# Nanobody replacements at the surface of a TusA-related sulfurtransferase

The target was a TusA-related sulfurtransferase from Anaerobranca.

Target sequence: MKEHFFNCGTETSLDLKRLRKQLKEMEVNDRIVIRLEGADAQQSEGIVEELERQGFDFQPHGGHEREYYYTAIKTR

Starting nanobody, numbered sequentially rather than by an antibody scheme: DVQLQASGGGSVQAGGSLRLSCVASQNVSSLNMVGWYRQVPGSQRERVALIIFGDINYAGSVEGRFTISRDNAKNSIYLQMNNLKPEDSAVYYCRAVRGKSYWGQGTQVTVSS

Modelled complex:
Amino acid sequence: MKEHFFNCGTETSLDLKRLRKQLKEMEVNDRIVIRLEGADAQQSEGIVEELERQGFDFQPHGGHEREYYYTAIKTR
Amino acid sequence: DVQLQASGGGSVQAGGSLRLSCVASQNVSSLNMVGWYRQVPGSQRERVALIIFGDINYAGSVEGRFTISRDNAKNSIYLQMNNLKPEDSAVYYCRAVRGKSYWGQGTQVTVSS
């Protein structure tokens, strides 16, 4: 079981491409924290889509001091 | 698992109003991502209105005409659609995220000119 970290910047398409690659390389039961710089709907949709596609169970967190992030675990 | 039941669709003349409802089988009061999407045959599903991290996001084509809201006591998400246009005709789906996305079955909105 490994813990991973990923930071999204302002370039949504590039960040999602990099995220997709990292998620693909993770093993079942590995965990990741994905941090965002803002409550961007398009970016959040892309993150959720990738997590679902690649077999993760996840939770979005946010609102406090504008800290927005996802916690996720690979289940398959 | 969260079951979502969408309702409120129908046929209406341009300029009219409809209110969509989505009732969840479980408590959705603290979810950081809930919303409404729509799809026309042959096109990708598109975001209409989203409550995300306490903020509300609308597609530009509906801003000022549609209002998303949430009633946590009723485990429900609503979409008030005013000044409807033929371009708003679609199947509307509600979405809630908890561990994964859950989708309602869709409700048809048809706006005639």
């Amino acid at each position: 079981m490994k813990e991973h970290f990923f930071n999204c910047g302002t370039e949504t398409s590039l960040d999602l491409k990099r995220l997709r690659k990292q998620l693909k390389e993770m093993e079942v039961n590995d965990r990741i924290v994905i941090r965002l710089e803002g409550a961007d709907a398009q970016q959040s949709e892309g993150i959720v889509e990738e997590l679902e596609r690649q077999g993760f169970d996840f939770q979005p967190h946010g609102g406090h001091e504008r800290e927005y992030y996802y916690t996720a675990i690979k289940t398959r | 698992d969260v079951q979502l039941q969408a309702s409120g669709g129908g046929s209406v003349q341009a300029g009219g109003s409809l209110r969509l409802s989505c009732v969840a089988s479980q408590n959705v009061s603290s979810l950081n991502m809930v919303g409404w999407y729509r799809q026309v045959p042959g096109s990708q599903r598109e975001r209409v209105a989203l409550i995300i991290f306490g903020d509300i996001n609308y597609a530009g084509s509906v801003e000022g005409r549609f209002t998303i809201s949430r009633d946590n006591a009723k485990n429900s998400i609503y979409l008030q659609m005013n000044n409807l246009k033929p371009e708003d005709s679609a199947v509307y789906y509600c979405r809630a995220v908890r561990g994964k996305s859950y989708w309602g079955q869709g409700t048809q909105v048809t706006v005639s000119s």

All structures and outcomes described here were computed predictions, and none was tested by experiment.

## 1. Asn32→Glu

Replacing Asn32 with glutamate in the nanobody's CDR1 was predicted to be tolerated. Asparagine had rested against target Pro60 and hydrogen-bonded to its backbone, whereas glutamate kept only the packing. That bond appeared dispensable, but nothing was gained, and the starting design remained the template for further replacements.

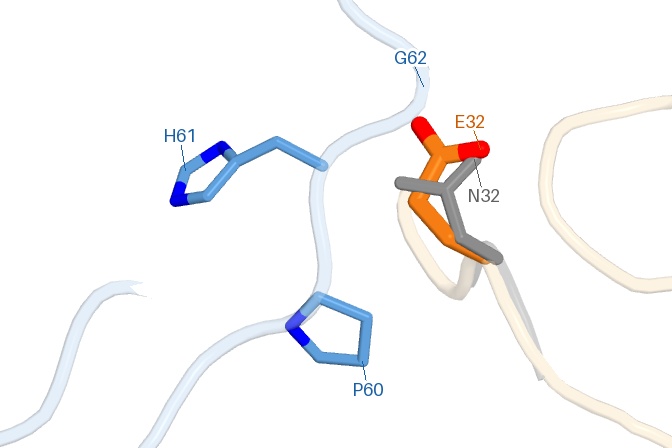
Asn32→Glu beside target Pro60, His61 and Gly62, with the old side chain gray, the new one orange and target residues blue. Each close-up shows one of several predicted models, with close polar atoms joined by dashes; the discussion ignores those that don't recur across predictions.

## 2. Ser101→Arg

The Ser101→Arg mutant, altered in CDR3, was predicted to bind far more weakly. Serine had hydrogen-bonded to target Glu52 through both backbone and side chain. Arginine might seem a natural partner for glutamate, but this mutant could not be placed reliably on the target, so the cause remained uncertain.

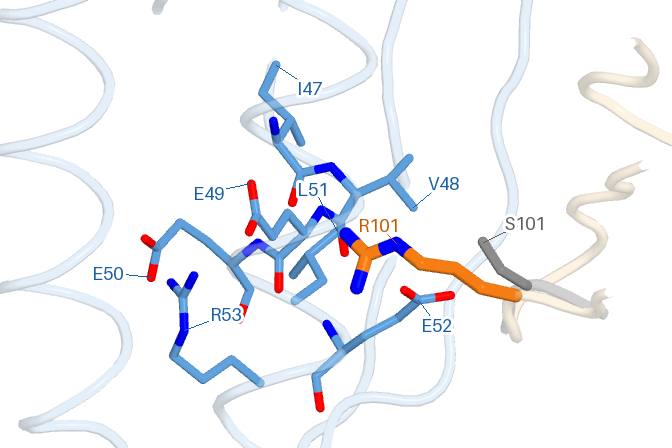
Ser101→Arg laid onto the template's pose, near target residues Ile47 to Arg53.

## 3. Gly99→Arg

Gly99→Arg, also in CDR3, left predicted binding about the same. Glycine had formed a backbone-to-backbone hydrogen bond with target Phe58. Arginine lost it and only grazed target Asp57 and Phe58, so the contacts did not explain why the replacement cost nothing.

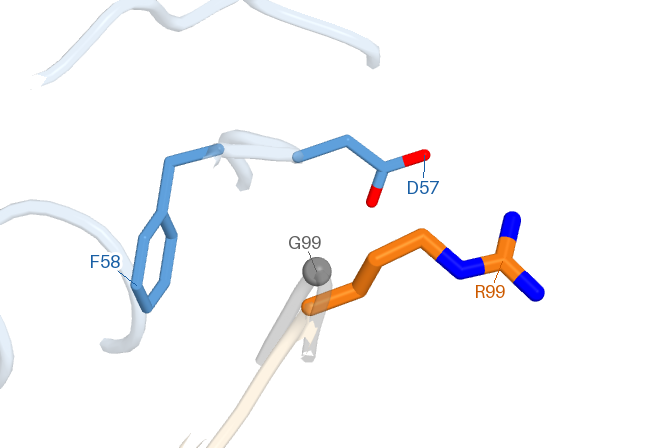
Gly99→Arg with target Asp57 and Phe58.

## 4. Gly99→Tyr

Tyrosine in place of Gly99 was predicted to be tolerated. It preserved the backbone bond to target Phe58 and lay against target Gln59, while nanobody Ile52 gained contact with target Ser44. These extra contacts brought no evident benefit, and the template kept its glycine.

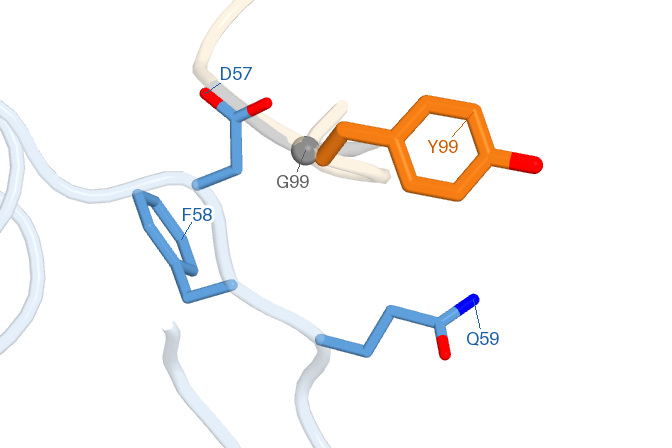
Gly99→Tyr alongside target Asp57, Phe58 and Gln59.

## 5. Asp55→Ser

In CDR2, Asp55→Ser made no appreciable difference to predicted binding. Aspartate had only brushed target Ala39 and Tyr68, and serine retained just the faint contact with Ala39. The negative charge seemed to contribute little in this template.

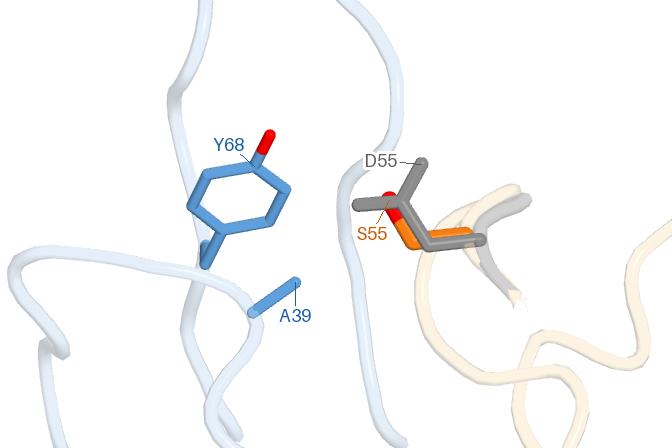
Asp55→Ser near target Ala39 and Tyr68.

## 6. Asp55→Lys

Reversing the charge with Asp55→Lys was predicted to be neutral. The longer lysine turned a glancing contact with target Tyr68 into a hydrogen bond. A bond at the edge of an interface competes with water, which may explain the lack of gain. The starting design was still the template.

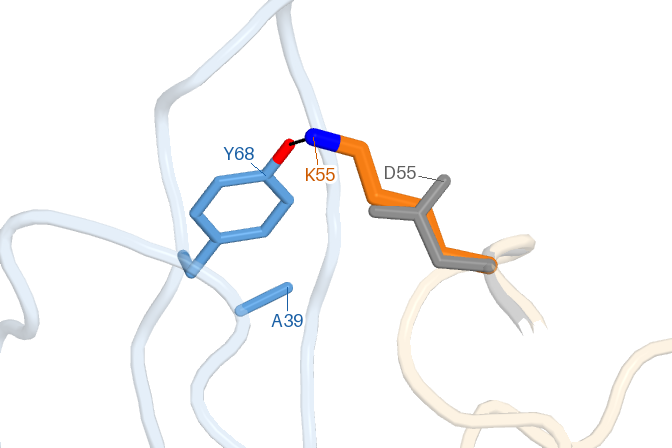
Asp55→Lys near target Ala39 and Tyr68.

## 7. Met33→Phe

The CDR1 mutant Met33→Phe was predicted to bind more tightly and became the template. Methionine had packed against target Val48 alone, whereas phenylalanine reached Ser44, Glu45 and Val48 along the same helix. In the nanobody's CDR2, Leu50 also gained contact with target Glu45, and Ile52 with target Ala41 and Ser44. The broad, rigid ring probably covered the helix better than a flexible chain and helped seat its neighbours.

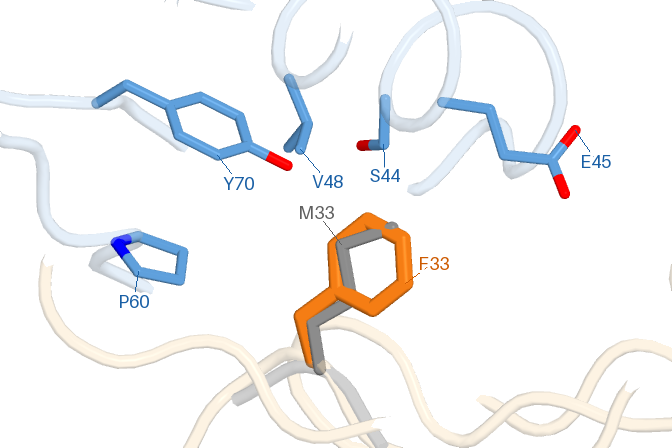
Met33→Phe among target Ser44, Glu45, Val48, Pro60 and Tyr70.

## 8. Arg98→Thr

Arg98→Thr in CDR3 was predicted to be advantageous and was carried forward with Phe33. Arginine had scarcely reached target Phe58 and Gln59, but threonine formed a hydrogen bond with Gln59. A short polar side chain has less freedom to lose on binding, which may have suited it to this target strand.

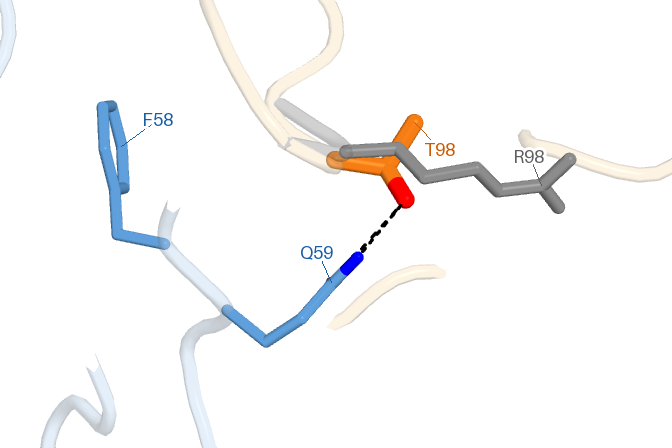
Arg98→Thr beside target Phe58 and Gln59.

## 9. Gly99→Arg

On the template carrying Phe33 and Thr98, Gly99→Arg was predicted to be severely damaging. Arginine traded the backbone bond to target Phe58 for a salt bridge with target Asp57. Elsewhere in the nanobody, Thr98 lost its bond to target Gln59, Val97 exchanged target Pro60 for Val48, and Arg47 stopped packing against target Glu45.

The same replacement had been harmless in the starting design. It now appeared to disturb a CDR3 arrangement that had more to lose, showing why tolerance in one template cannot be assumed in another.

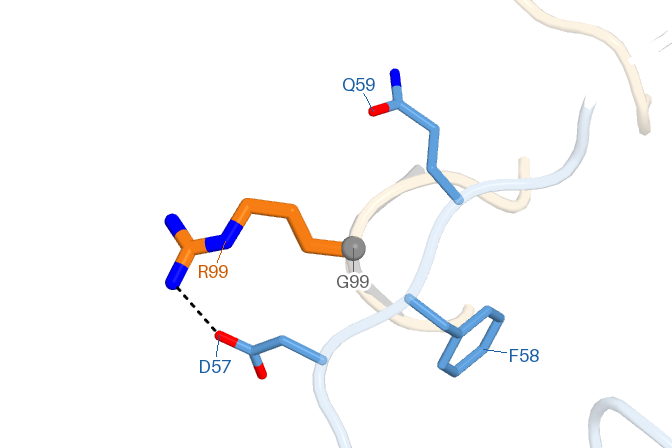
Gly99→Arg with target Asp57, Phe58 and Gln59.

## 10. Asn32→Glu

Repeated on this template, Asn32→Glu was again predicted to be tolerated, and it was not adopted. Glutamate stayed against target Pro60 without asparagine's hydrogen bond. Nanobody Val97 gained contact with target Val48, while nanobody Arg47 lost its packing against target Glu45. A salt bridge present in this template, between nanobody Asp55 and target Arg66, also disappeared without evident net cost.

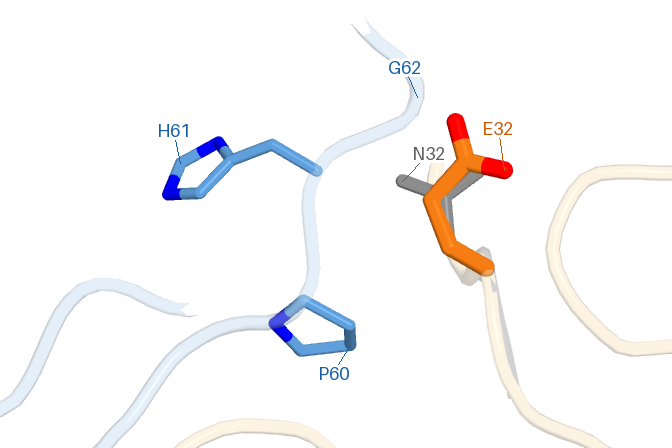
Asn32→Glu next to target Pro60, His61 and Gly62.

## 11. Phe33→Leu

The Phe33→Leu mutant was predicted to bind more weakly, so phenylalanine stayed. In this template the ring lay against target Ser44 and Val48, whereas leucine merely skimmed target Val48, Pro60 and Tyr70. Nanobody Leu50, Ile52 and Asp55 lost their packing against target Glu45, Ser44 and Ala39, respectively. Since methionine had also fared worse than phenylalanine, the site seemed to reward the ring's size and shape beyond simple hydrophobicity.

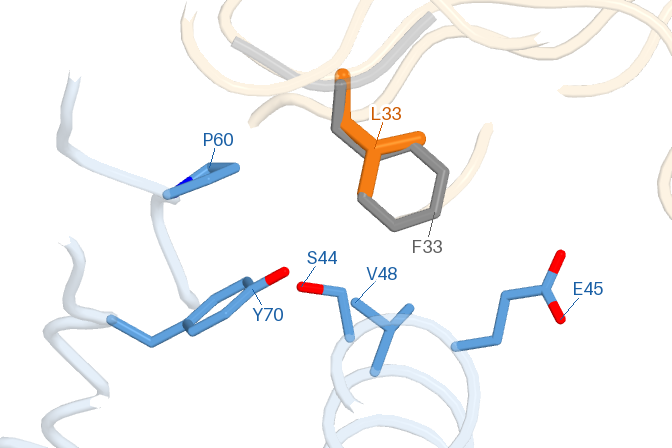
Phe33→Leu among target Ser44, Glu45, Val48, Pro60 and Tyr70.

## 12. Gly99→Met

Gly99→Met greatly weakened predicted binding. Methionine gave up the backbone bond to target Phe58 and made only marginal contacts from target Phe56 to Gln59. As with arginine on this template, nanobody Thr98 lost its bond to target Gln59, and Val97 switched from target Pro60 to Val48. Renewed contact between nanobody Phe33 and target Glu45 did not compensate. Because methionine is uncharged, bulk was a likelier cause than charge.

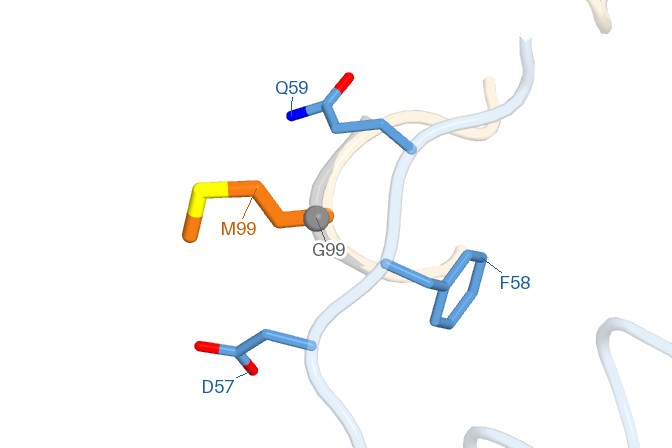
Gly99→Met alongside target Asp57, Phe58 and Gln59.

## 13. Ser101→Asn

The Ser101→Asn mutant was predicted to bind about as tightly as the template, which kept serine. Asparagine lost the bond made by serine's backbone but still hydrogen-bonded to target Glu52, and it packed against that residue and target Phe58. The backbone of nanobody Gly99 gained a bond to target Gln59, while nanobody Asp55 lost its salt bridge. A compact, neutral polar residue apparently fitted where arginine had not.

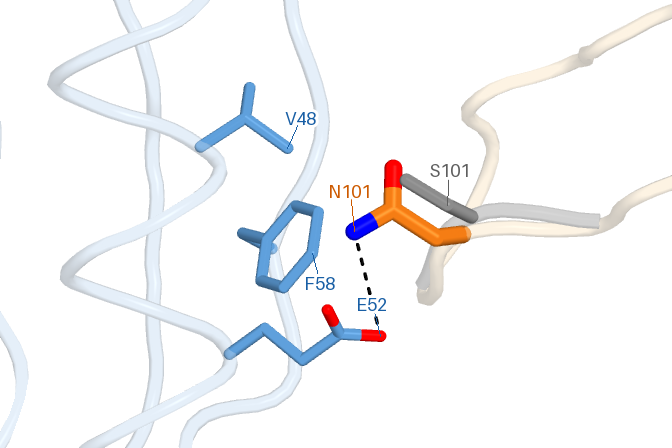
Ser101→Asn with target Val48, Glu52 and Phe58.

## 14. Thr98→Ala

Thr98→Ala was predicted to be damaging, and threonine was retained. Lacking a hydroxyl, alanine lost the hydrogen bond to target Gln59 and only lightly touched that residue and target Phe58. Nanobody Asp55 lost its salt bridge too, but tolerated mutants had shared that loss. The missing bond to Gln59 was the more plausible cause, consistent with threonine's earlier advantage over arginine.

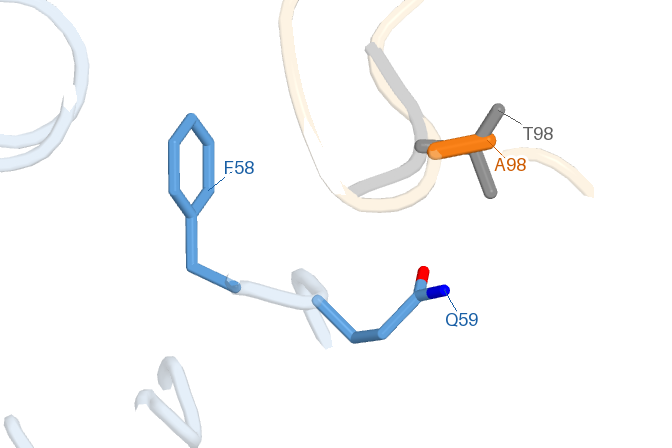
Thr98→Ala beside target Phe58 and Gln59.

## 15. Asn32→Phe

With Asn32→Phe, the nanobody was predicted to bind much more weakly. The ring spread across target Pro60, His61 and Gly62, while the hydrogen bond to Pro60 and the salt bridge from nanobody Asp55 disappeared. Glutamate had lost both without penalty, so those losses alone did not explain the outcome. A bulky nonpolar ring may have been poorly suited to the polar backbone along this stretch.

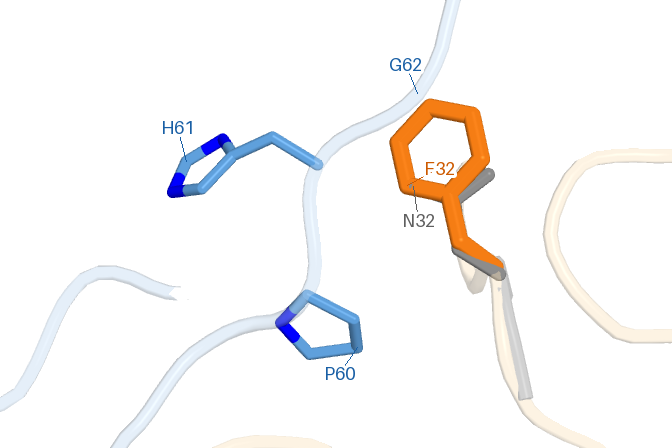
Asn32→Phe next to target Pro60, His61 and Gly62.

## 16. Ile52→Leu

Ile52→Leu in CDR2 was predicted to tighten binding and joined the template. Leucine preserved isoleucine's contacts with target Ala41 and Ser44 and added Ala39, in the loop before the helix, although nanobody Leu50 lost its packing against target Glu45. The two side chains are isomers, so the gain probably came from a branching pattern that better matched these small target residues.

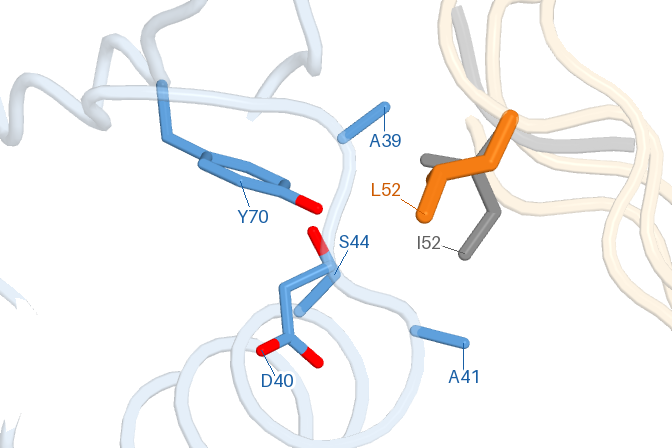
Ile52→Leu among target Ala39, Asp40, Ala41, Ser44 and Tyr70.

## 17. Gly99→Thr

Gly99→Thr was predicted to be strongly damaging and was discarded. The backbone bond to target Phe58 survived, yet nanobody Thr98 again lost its bond to target Gln59. That loss accompanied every damaging replacement of Gly99, whereas the tolerated ones had preceded Thr98. Glycine may therefore have allowed a loop shape that positioned its neighbour. Removing the hydroxyl with Thr98→Ala had cost less, however, so this bond was probably only part of the explanation.

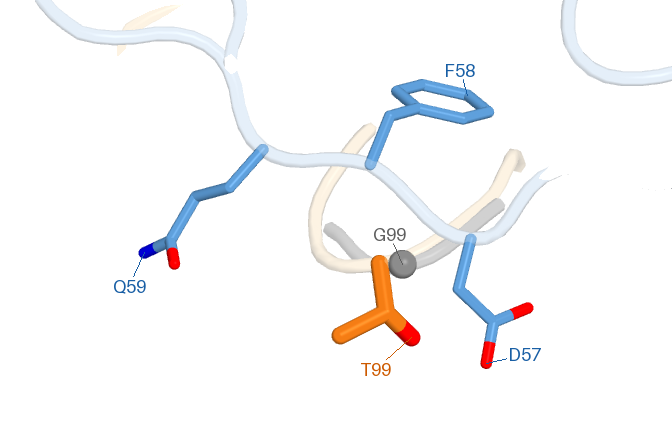
Gly99→Thr with target Asp57, Phe58 and Gln59.

## The final design and what the target favored

The best design was Met33→Phe/Ile52→Leu/Arg98→Thr. It was predicted to bind far more tightly than the starting nanobody, and its interface was modelled with confidence.

Final sequence: DVQLQASGGGSVQAGGSLRLSCVASQNVSSLNFVGWYRQVPGSQRERVALILFGDINYAGSVEGRFTISRDNAKNSIYLQMNNLKPEDSAVYYCRAVTGKSYWGQGTQVTVSS

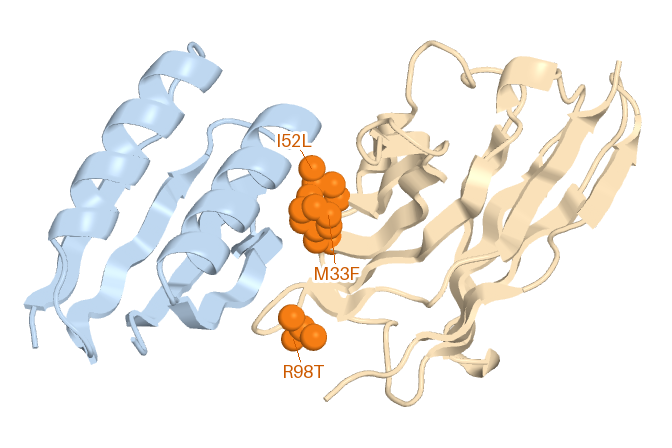
The whole final complex, with the target pale blue, the nanobody pale orange and the side chains from Met33→Phe/Ile52→Leu/Arg98→Thr as orange spheres.

Along the target's helix and adjoining loop, the predictions favored well-fitted hydrophobic side chains: an aromatic ring at nanobody position 33 and leucine at 52. Along the target strand, they favored a short hydrogen-bonding threonine at nanobody position 98, paired with glycine at 99. Serine or asparagine at 101 suited target Glu52, and asparagine or glutamate at 32 was accepted beside target Pro60. Nanobody position 55 tolerated varied polar residues in the starting design.

Other nanobody residues contributed to the modelled interface but were never varied. Framework Tyr37 and Arg47 held target Glu45 through a hydrogen bond and a salt bridge, respectively. Phe53 covered a broad target patch including Leu36, Pro60, Tyr68 and Tyr70, while nanobody Asn57 met target Ala41 and Val97 lay against target Phe58 and Pro60.

The predictions disfavored a nanobody with phenylalanine at 32, leucine or methionine at 33, alanine or arginine at 98, or arginine at 101, and they penalized every side chain tried at 99 once Phe33 and Thr98 were present. Overall, they favored close packing on the helix and an undisturbed CDR3 along the strand over simply adding contacts.